# Fitting a helical minibinder to a bacterial glutaredoxin

This site on a bacterial glutaredoxin poses a problem of mixed chemistry. A loop carrying tryptophan and proline lies near a strand and a helix where acidic side chains mingle with greasy ones, so a binder must cover nonpolar surface while accommodating charge.

The target sequence is: MDAQEQIREQITQSPVVLYMKGSPAMPQCGFSSTAVQLLRACGVREFVSVNVLESPEIRQGIKDFSNWPTIPQLYVKGEFVGGCDIMREMYASGELQQLLGGLGPN

The starting minibinder, 93 residues long, is: SDEAEAEEALRAAETPEGLGAILVRILERRGLDTPKARVLLRAARLAARGFMPVSLLIEVLRMNGERRLARALRRRWRVVDREYRRAGKKPLQ

This is the structural model for those sequences.
């Protein structure tokens, strides 16, 4: 299965999917750690995460898929929302909280 | 052309934040409400507030099919960066 097909399946498996460096329990980058913290601050305690350090194909593939050059990347209901900087700005404005209200995997 | 109009508007910018602010105005005038247009506008707003390097904004524009706008932004950014260096200010990011 090529990276683009895999990513399409991943982003539809959960209302909230985060592509990151490391895992939510052990983030490997400050930007990825911040993204996890922002999701938790919005009340999303469980979400699907994909550790791009485990797959160079997915790491490059997600950048090509979203046309966004950096990690982390947030997907909500299958739509690319943004990276760490956008998530931080949305949190400051209240938009992230509104977008994520009541979402998360069971 | 859209590139020429963008270059003219961007000439007013003397700071990295100014480049972002003018780009916000350009994108808002298009009136598009697609997911990519919203991400581009948000990125430009981050740059206008000093939260995103202009070099990253240029790359985001290119990756999203805004090659003419990215070229216009890069051309003016080089001027602003050169003036910052000449004045002894921090290099632009």
């Amino acid at each position: 299965m090529d990276a683009q097909e895999q990513i399409r399946e991943q982003i539809t498996q959960s209302p909230v999917v985060l592509y990151m460096k490391g895992s939510p329990a052990m983030p490997q980058c400050g930007f990825s750690s911040t993204a996890v913290q922002l999701l938790r601050a919005c009340g999303v305690r469980e979400f699907v995460s994909v550790n791009v350090l485990e797959s160079p194909e997915i790491r490059q593939g997600i950048k090509d898929f979203s046309n966004w050059p950096t990690i982390p990347q947030l997907y909500v209901k299958g739509e690319f929302v943004g990276g760490c900087d956008i998530m931080r700005e949305m949190y400051a404005s209240g938009e992230l909280q509104q977008l994520l209200g009541g979402l998360g995997p069971n | 052309s859209d590139e020429a109009e963008a270059e003219e508007a961007l000439r007013a910018a003397e700071t990295p934040e100014g480049l972002g602010a003018i780009l916000v105005r350009i994108l808002e005038r298009r009136g598009l409400d697609t997911p990519k247009a919203r991400v581009l506008l948000r990125a430009a707003r981050l740059a206008a507030r000093g939260f995103m390097p202009v070099s990253l904004l240029i790359e985001v524009l290119r990756m999203n099919g805004e090659r003419r706008l990215a070229r216009a932004l890069r051309r003016r950014w080089r001027v602003v960066d050169r003036e910052y260096r000449r004045a002894g200010k921090k290099p632009l990011q």

All structures and effects here come from computation, with no experiment behind them. Each design adds replacements to the running best, initially the starting binder, and is compared with it.

## The target's acidic helix and tryptophan loop

The first design is R42E, in binder helix 3. The arginine lies against the target's I86 and M90 and forms salt bridges with its E89 and E95. For binding, R42E is predicted to be detrimental. No reliable pose emerges, but placing an acid beside glutamates plausibly turns attraction into repulsion.

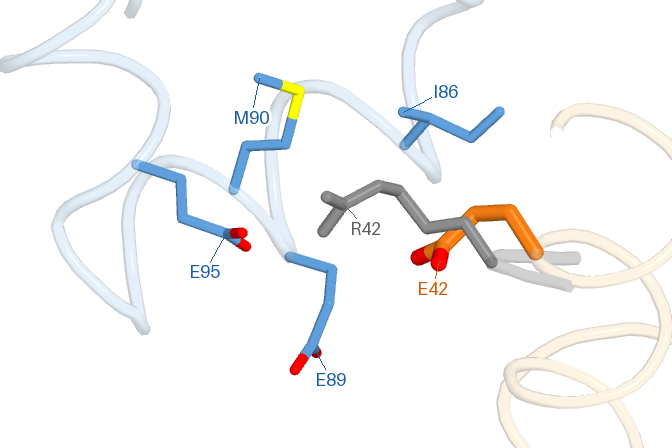
R42E, with the old side chain in gray, the new one in orange and target residues I86, E89, M90 and E95 in blue. Each close-up shows one of several predicted models, with close polar atoms joined by dashes; the text follows the consensus of the predictions, so the two can differ.

In binder helix 4, N64L replaces an asparagine that hydrogen-bonds to the backbone of the target's N67. This binder is expected to engage the target less tightly than the running best. Its placement is uncertain, though leucine's side chain cannot supply that bond, a likely cost.

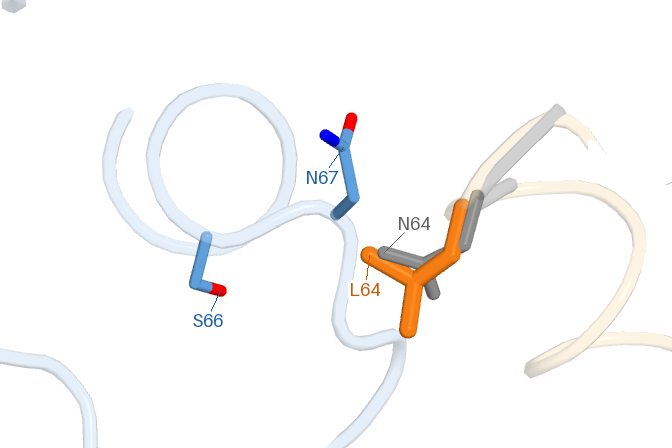
N64L laid onto the earlier design's pose, near target S66 and N67.

V60F and M63I come together in helix 4. Both original residues touch the target's W68 and P69, and the methionine also reaches its N67. Introducing the pair lowers predicted affinity and leaves the pose unresolved. A bulky ring or a branched side chain may fit the loop poorly, but their effects cannot be separated.

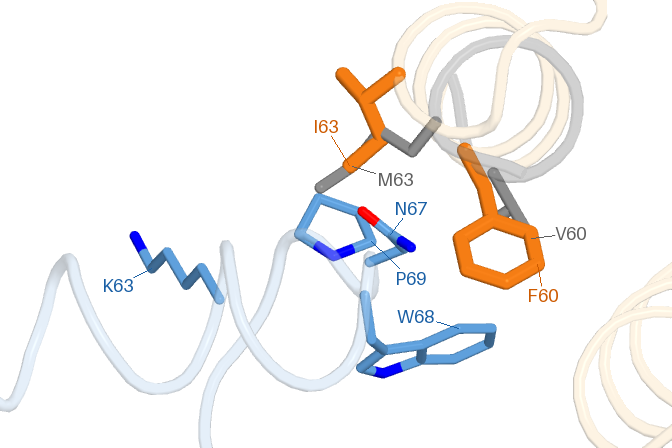
V60F and M63I with target K63, N67, W68 and P69.

L56F, also in helix 4, replaces a leucine that only grazes the target's P69 and T70. Its computed affinity is far higher, and it becomes the running best. Phenylalanine settles against the target's W68, P69 and T70, while the binder's M52 leaves W68. Binder P35 now touches target E79, and binder R38 forms a salt bridge with it. Fuller coverage of the loop and this shift in seating may both contribute.

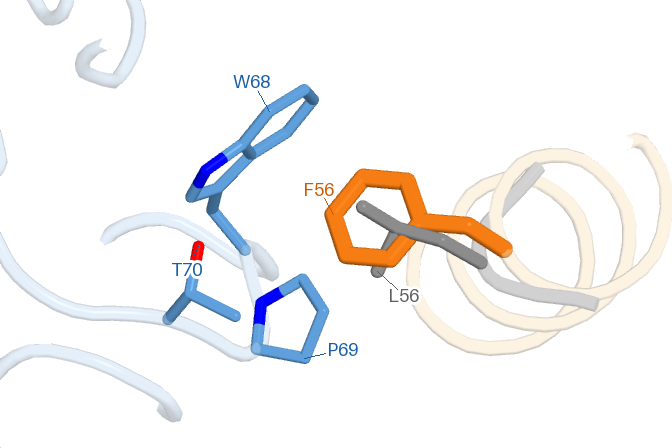
L56F with target W68, P69 and T70.

## Around the target's E89

R49N replaces a helix 3 arginine that pairs with the target's E89. With it applied, binding is predicted to be reduced. Asparagine makes no lasting contact, presumably because it lacks both the reach and the charge.

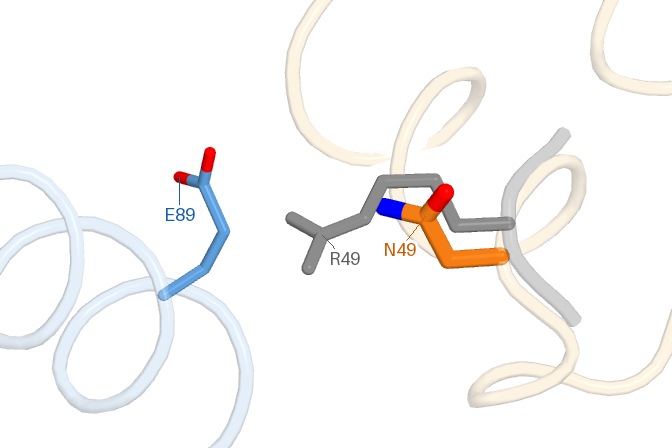
R49N with target E89.

The next design combines R49Y, at that same salt bridge, with N64Q, at the hydrogen bond to target N67. For modelled binding, the pair is strongly detrimental. Tyrosine merely brushes E89, glutamine bonds to the backbone of target S66 and N67, and binder A43 loses target W68. The missing salt bridge is the likelier cause, given the result for R49N.

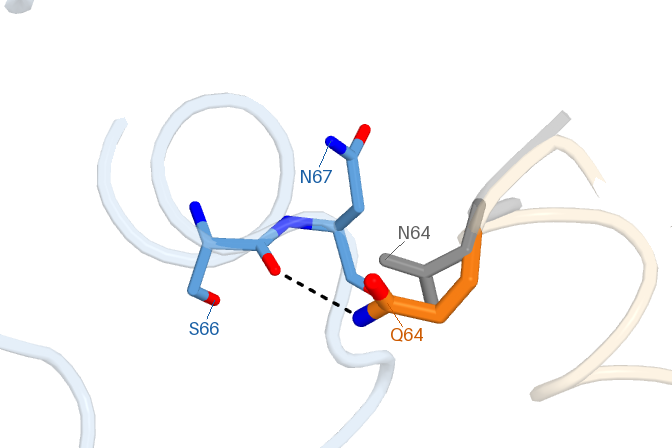
N64Q with target S66 and N67.

F51N changes a binder loop residue that skims the target's D85. This variant is predicted to hold the target about as tightly as the running best, which stays in place. Asparagine lightly touches target D85 and E89, suggesting the ring has little to lose in this pose.

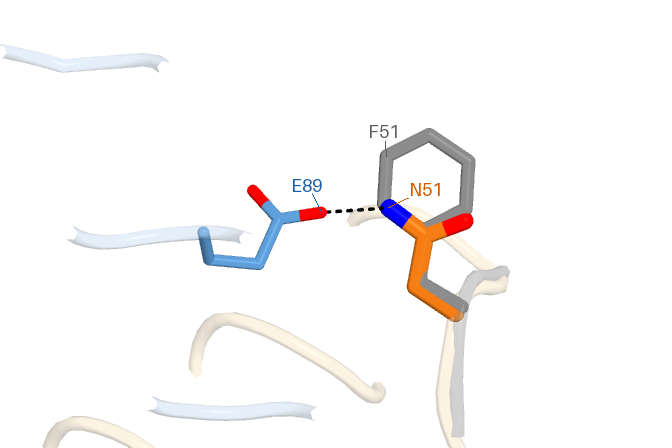
F51N with target E89.

## The binder's helices 3 and 4

V60A and M63L alter the binder residues covering the target's N67, W68 and P69. Introducing them sharply lowers predicted affinity, and no dependable pose remains. Alanine may leave a gap over the tryptophan, although leucine could share the blame.

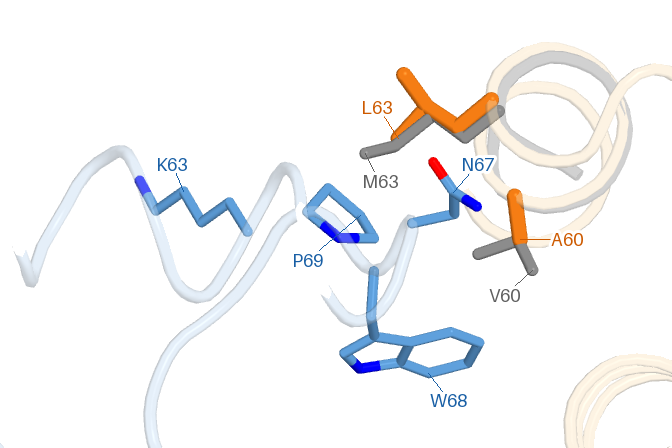
V60A and M63L with target K63, N67, W68 and P69.

R42H comes paired with F51Y. The arginine currently touches target I86 and M90 and pairs with E95, while the phenylalanine skims target D85. Computed affinity is far lower. Histidine keeps only I86, tyrosine brushes D85 and E89, and binder P35 and R38 lose target E79. Giving up a long cation for a short, mostly neutral ring is the probable cause.

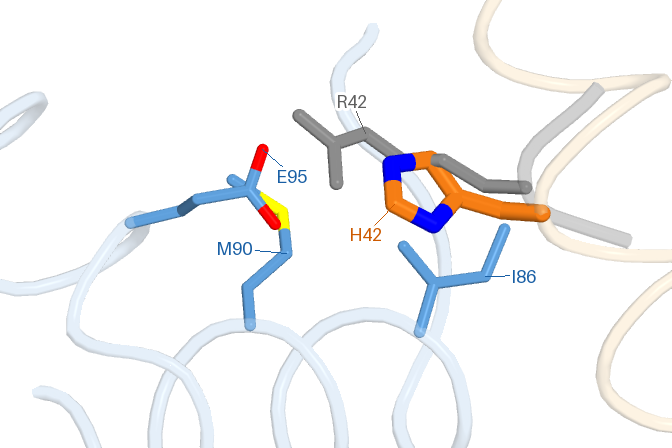
R42H with target I86, M90 and E95.

A12R changes a helix 1 residue with no steady target contact, and L46A trims a helix 3 leucine resting on the target's D85, I86 and E89. With both applied, predicted binding is enhanced, and this design becomes the running best.

R12 stays clear of the target, and A46 touches only E89. Binder R42 trades target M90 and E95 for V81, lying against it and hydrogen-bonding to its backbone. Binder R49 adds close contact with target E89, while binder V60 loses target P69. A smaller residue at 46 may let helix 3 settle differently, but neither replacement is tested alone.

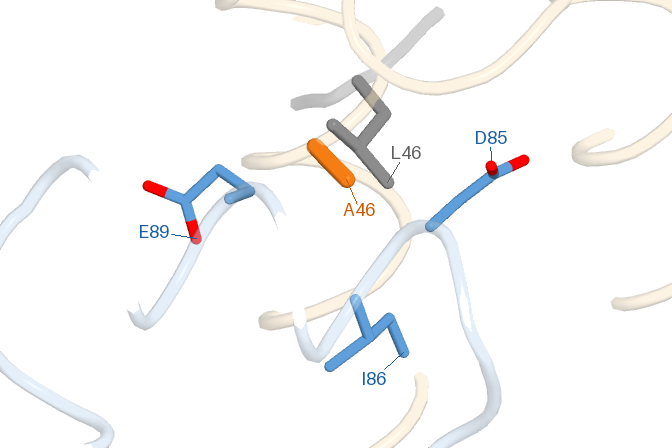
L46A with target D85, I86 and E89.

R42I replaces the arginine now bonded to target V81 and touching I86. For binding, it is predicted to be severely detrimental. Isoleucine retains only I86, and binder P35, A46 and M52 lose contacts, although binder V60, M63 and N64 gain some. Nonpolar contact apparently cannot substitute for arginine's reach and hydrogen bonding.

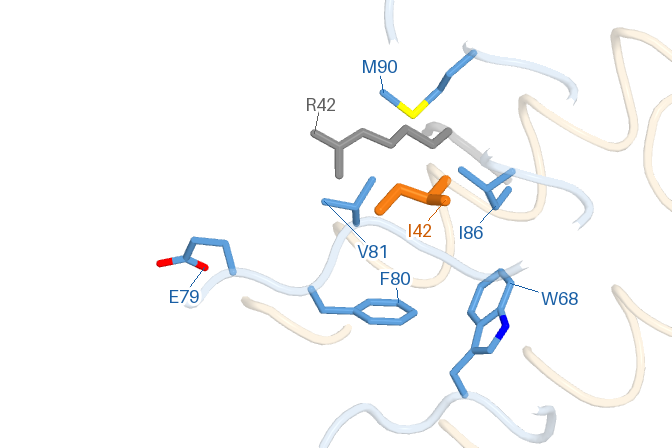
R42I with target W68, E79, F80, V81, I86 and M90.

## The binder's loops and the rim

F51Y is now combined with E59D in helix 4. In the running best, F51 rests on the target's R88, E89 and A92, and E59 on its P69. This binder is expected to engage the target about as tightly, and is not carried forward. Tyrosine keeps the same partners, aspartate loses P69, and binder A46 gains target I86. The proline contact seems dispensable.

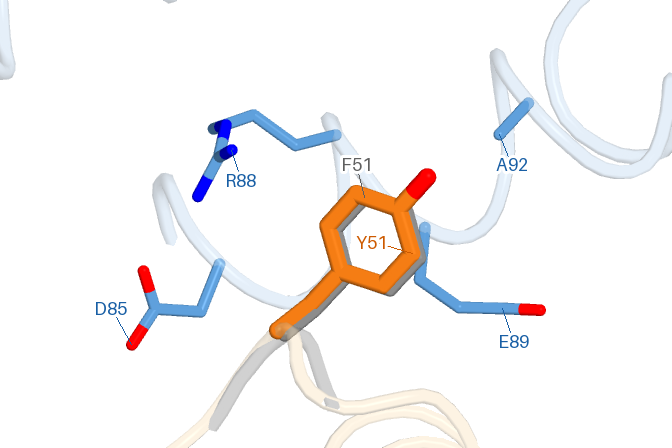
F51Y with target D85, R88, E89 and A92.

L32I changes a binder loop residue with no persistent target contact. Introducing it keeps predicted affinity about level, so the running best stands. Isoleucine also stays off the target, and a new salt bridge between binder R45 and target E95 brings no evident benefit.

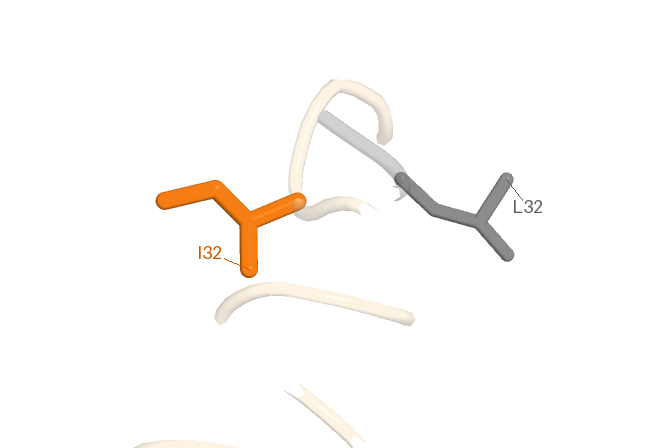
L32I, with no target residue close enough to be drawn.

## The target's strand and its flanks

R42W and M63T replace the binder's contacts with target V81 and I86 and with target N67, W68 and P69, respectively. Computed affinity is far lower, with no trustworthy pose. Losing the arginine would fit the other results at 42, though threonine's share is unknown.

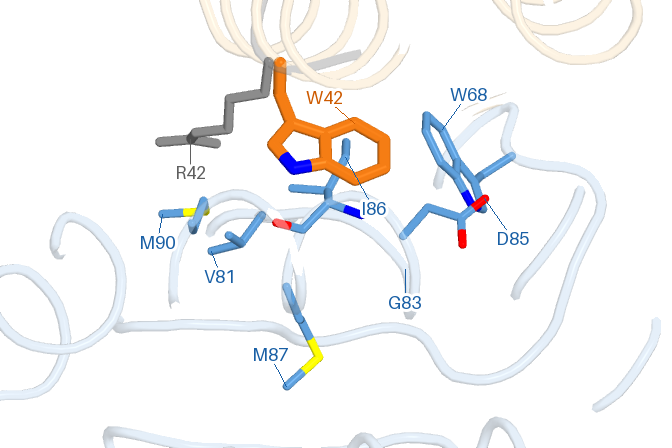
R42W laid onto the earlier design's pose, near target W68, V81, D85, I86 and M90.

R42E returns alongside F56Y, changing the arginine at target V81 and I86 and the ring over target W68, P69 and T70. With both applied, modelled binding is greatly reduced. Glutamate touches I86 but sits near the like charges of target E89 and E95, and tyrosine keeps only T70. Binder P35 loses target E79, while binder V60 regains P69. Repulsion and poorer loop coverage may both matter.

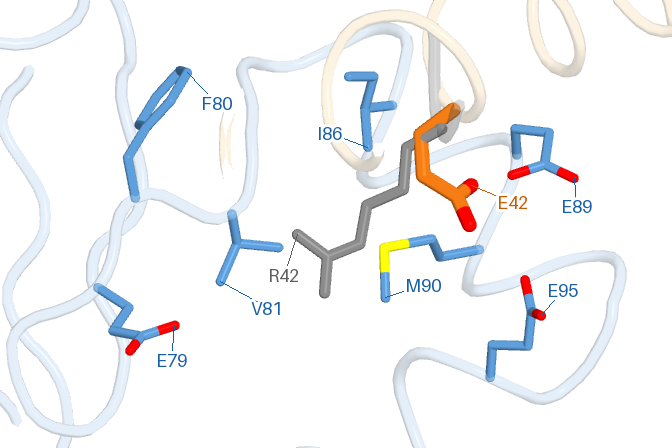
R42E with target E79, V81, I86, E89 and E95.

R38Y replaces the helix 3 arginine paired with target E79, and F51M the ring on target R88, E89 and A92. For predicted binding, the combination is detrimental. Tyrosine finds no steady partner, methionine loses A92, and binder R42 swings from lying on target V81 toward M90 and E95. The lost salt bridge is a plausible, unconfirmed cause.

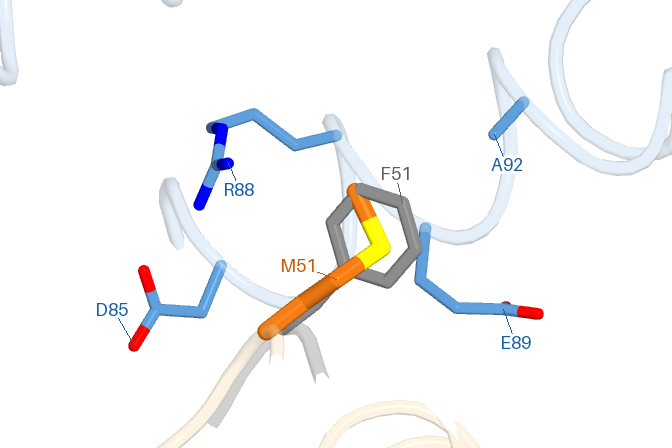
F51M with target D85, R88, E89 and A92.

## Along the target's W68 loop

N64Q, at the hydrogen bond to target N67, is joined by V79R in binder helix 5, which has no regular target contact. This binder is predicted to hold about as tightly as the running best and is set aside. Glutamine bonds to the backbone of target S66 and N67, the arginine finds no partner, and binder A43 loses target W68. Either amide appears to serve at 64.

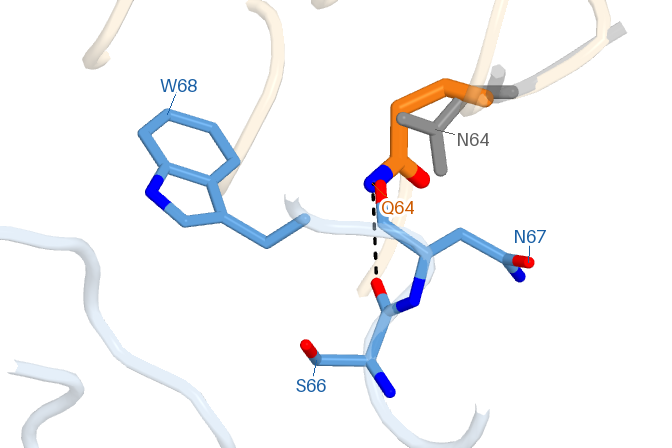
N64Q with target S66, N67 and W68.

M63N replaces the binder methionine spanning the target's N67, W68 and P69. Introducing it leaves expected affinity about the same, so it is not kept. Asparagine touches only N67, suggesting the methionine's broader contact is optional. That points, indirectly, to positions 60 and 42 in the earlier pairs involving 63.

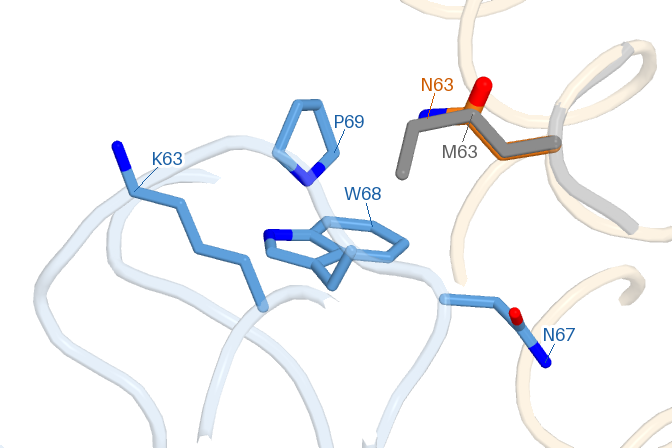
M63N with target K63, N67, W68 and P69.

P35L changes the helix 3 proline touching target E79, and F56E the ring on target W68, P69 and T70. Computed affinity is similar, and the running best is unchanged. Leucine keeps E79, while glutamate gives up the loop and approaches the like charge of target D85. Binder R45 pairs with target E95, and binder V60 regains P69. These gains may compensate, but the contacts do not really explain the tolerance, so the ring cannot be called essential.

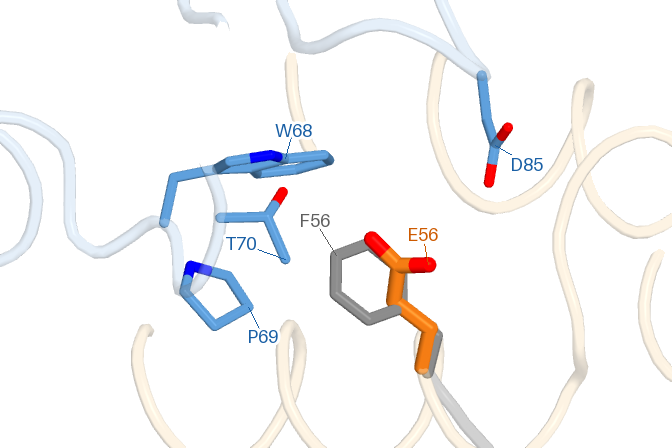
F56E with target W68, P69, T70 and D85.

## What this target wants

The overall best design carries A12R, L46A and L56F. It is predicted to bind far better than the start, with a confidently modelled interface.

Its sequence is: SDEAEAEEALRRAETPEGLGAILVRILERRGLDTPKARVLLRAARAAARGFMPVSFLIEVLRMNGERRLARALRRRWRVVDREYRRAGKKPLQ

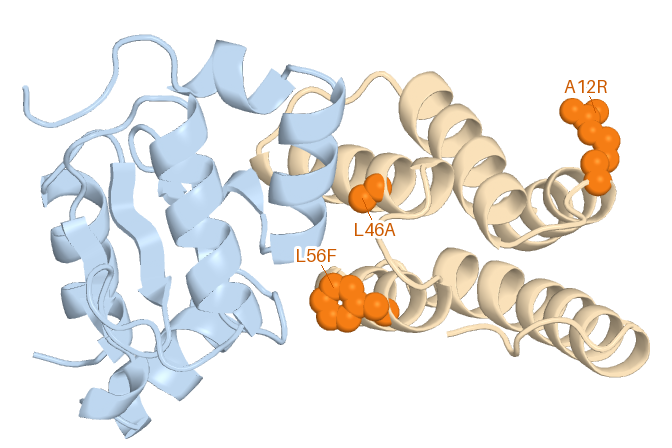
The final complex, with the target pale blue, the binder pale orange and side chains that differ from the start as orange spheres.

On binder helix 3, the predictions favor long, positive side chains. R42 has the strongest support, reaching the target's V81 backbone and I86. R49 pairs with target E89, and R38, on less direct evidence, with target E79. Alanine at 46 is favored in combination with A12R.

Around the target's W68, they favor nonpolar cover from binder V39, A43, V60 and F56. Phenylalanine does much better than leucine at 56, although glutamate is tolerated alongside P35L. Binder position 64 suits an amide that can hydrogen-bond to the target's backbone, while 32, 51, 59 and 63 accept some variation.

The predictions argue against an acid, ring or branched hydrophobe at binder position 42, removing the charge at 49, and leucine at 64. Resizing V60 also looks risky, though it is only tested together with changes at 63.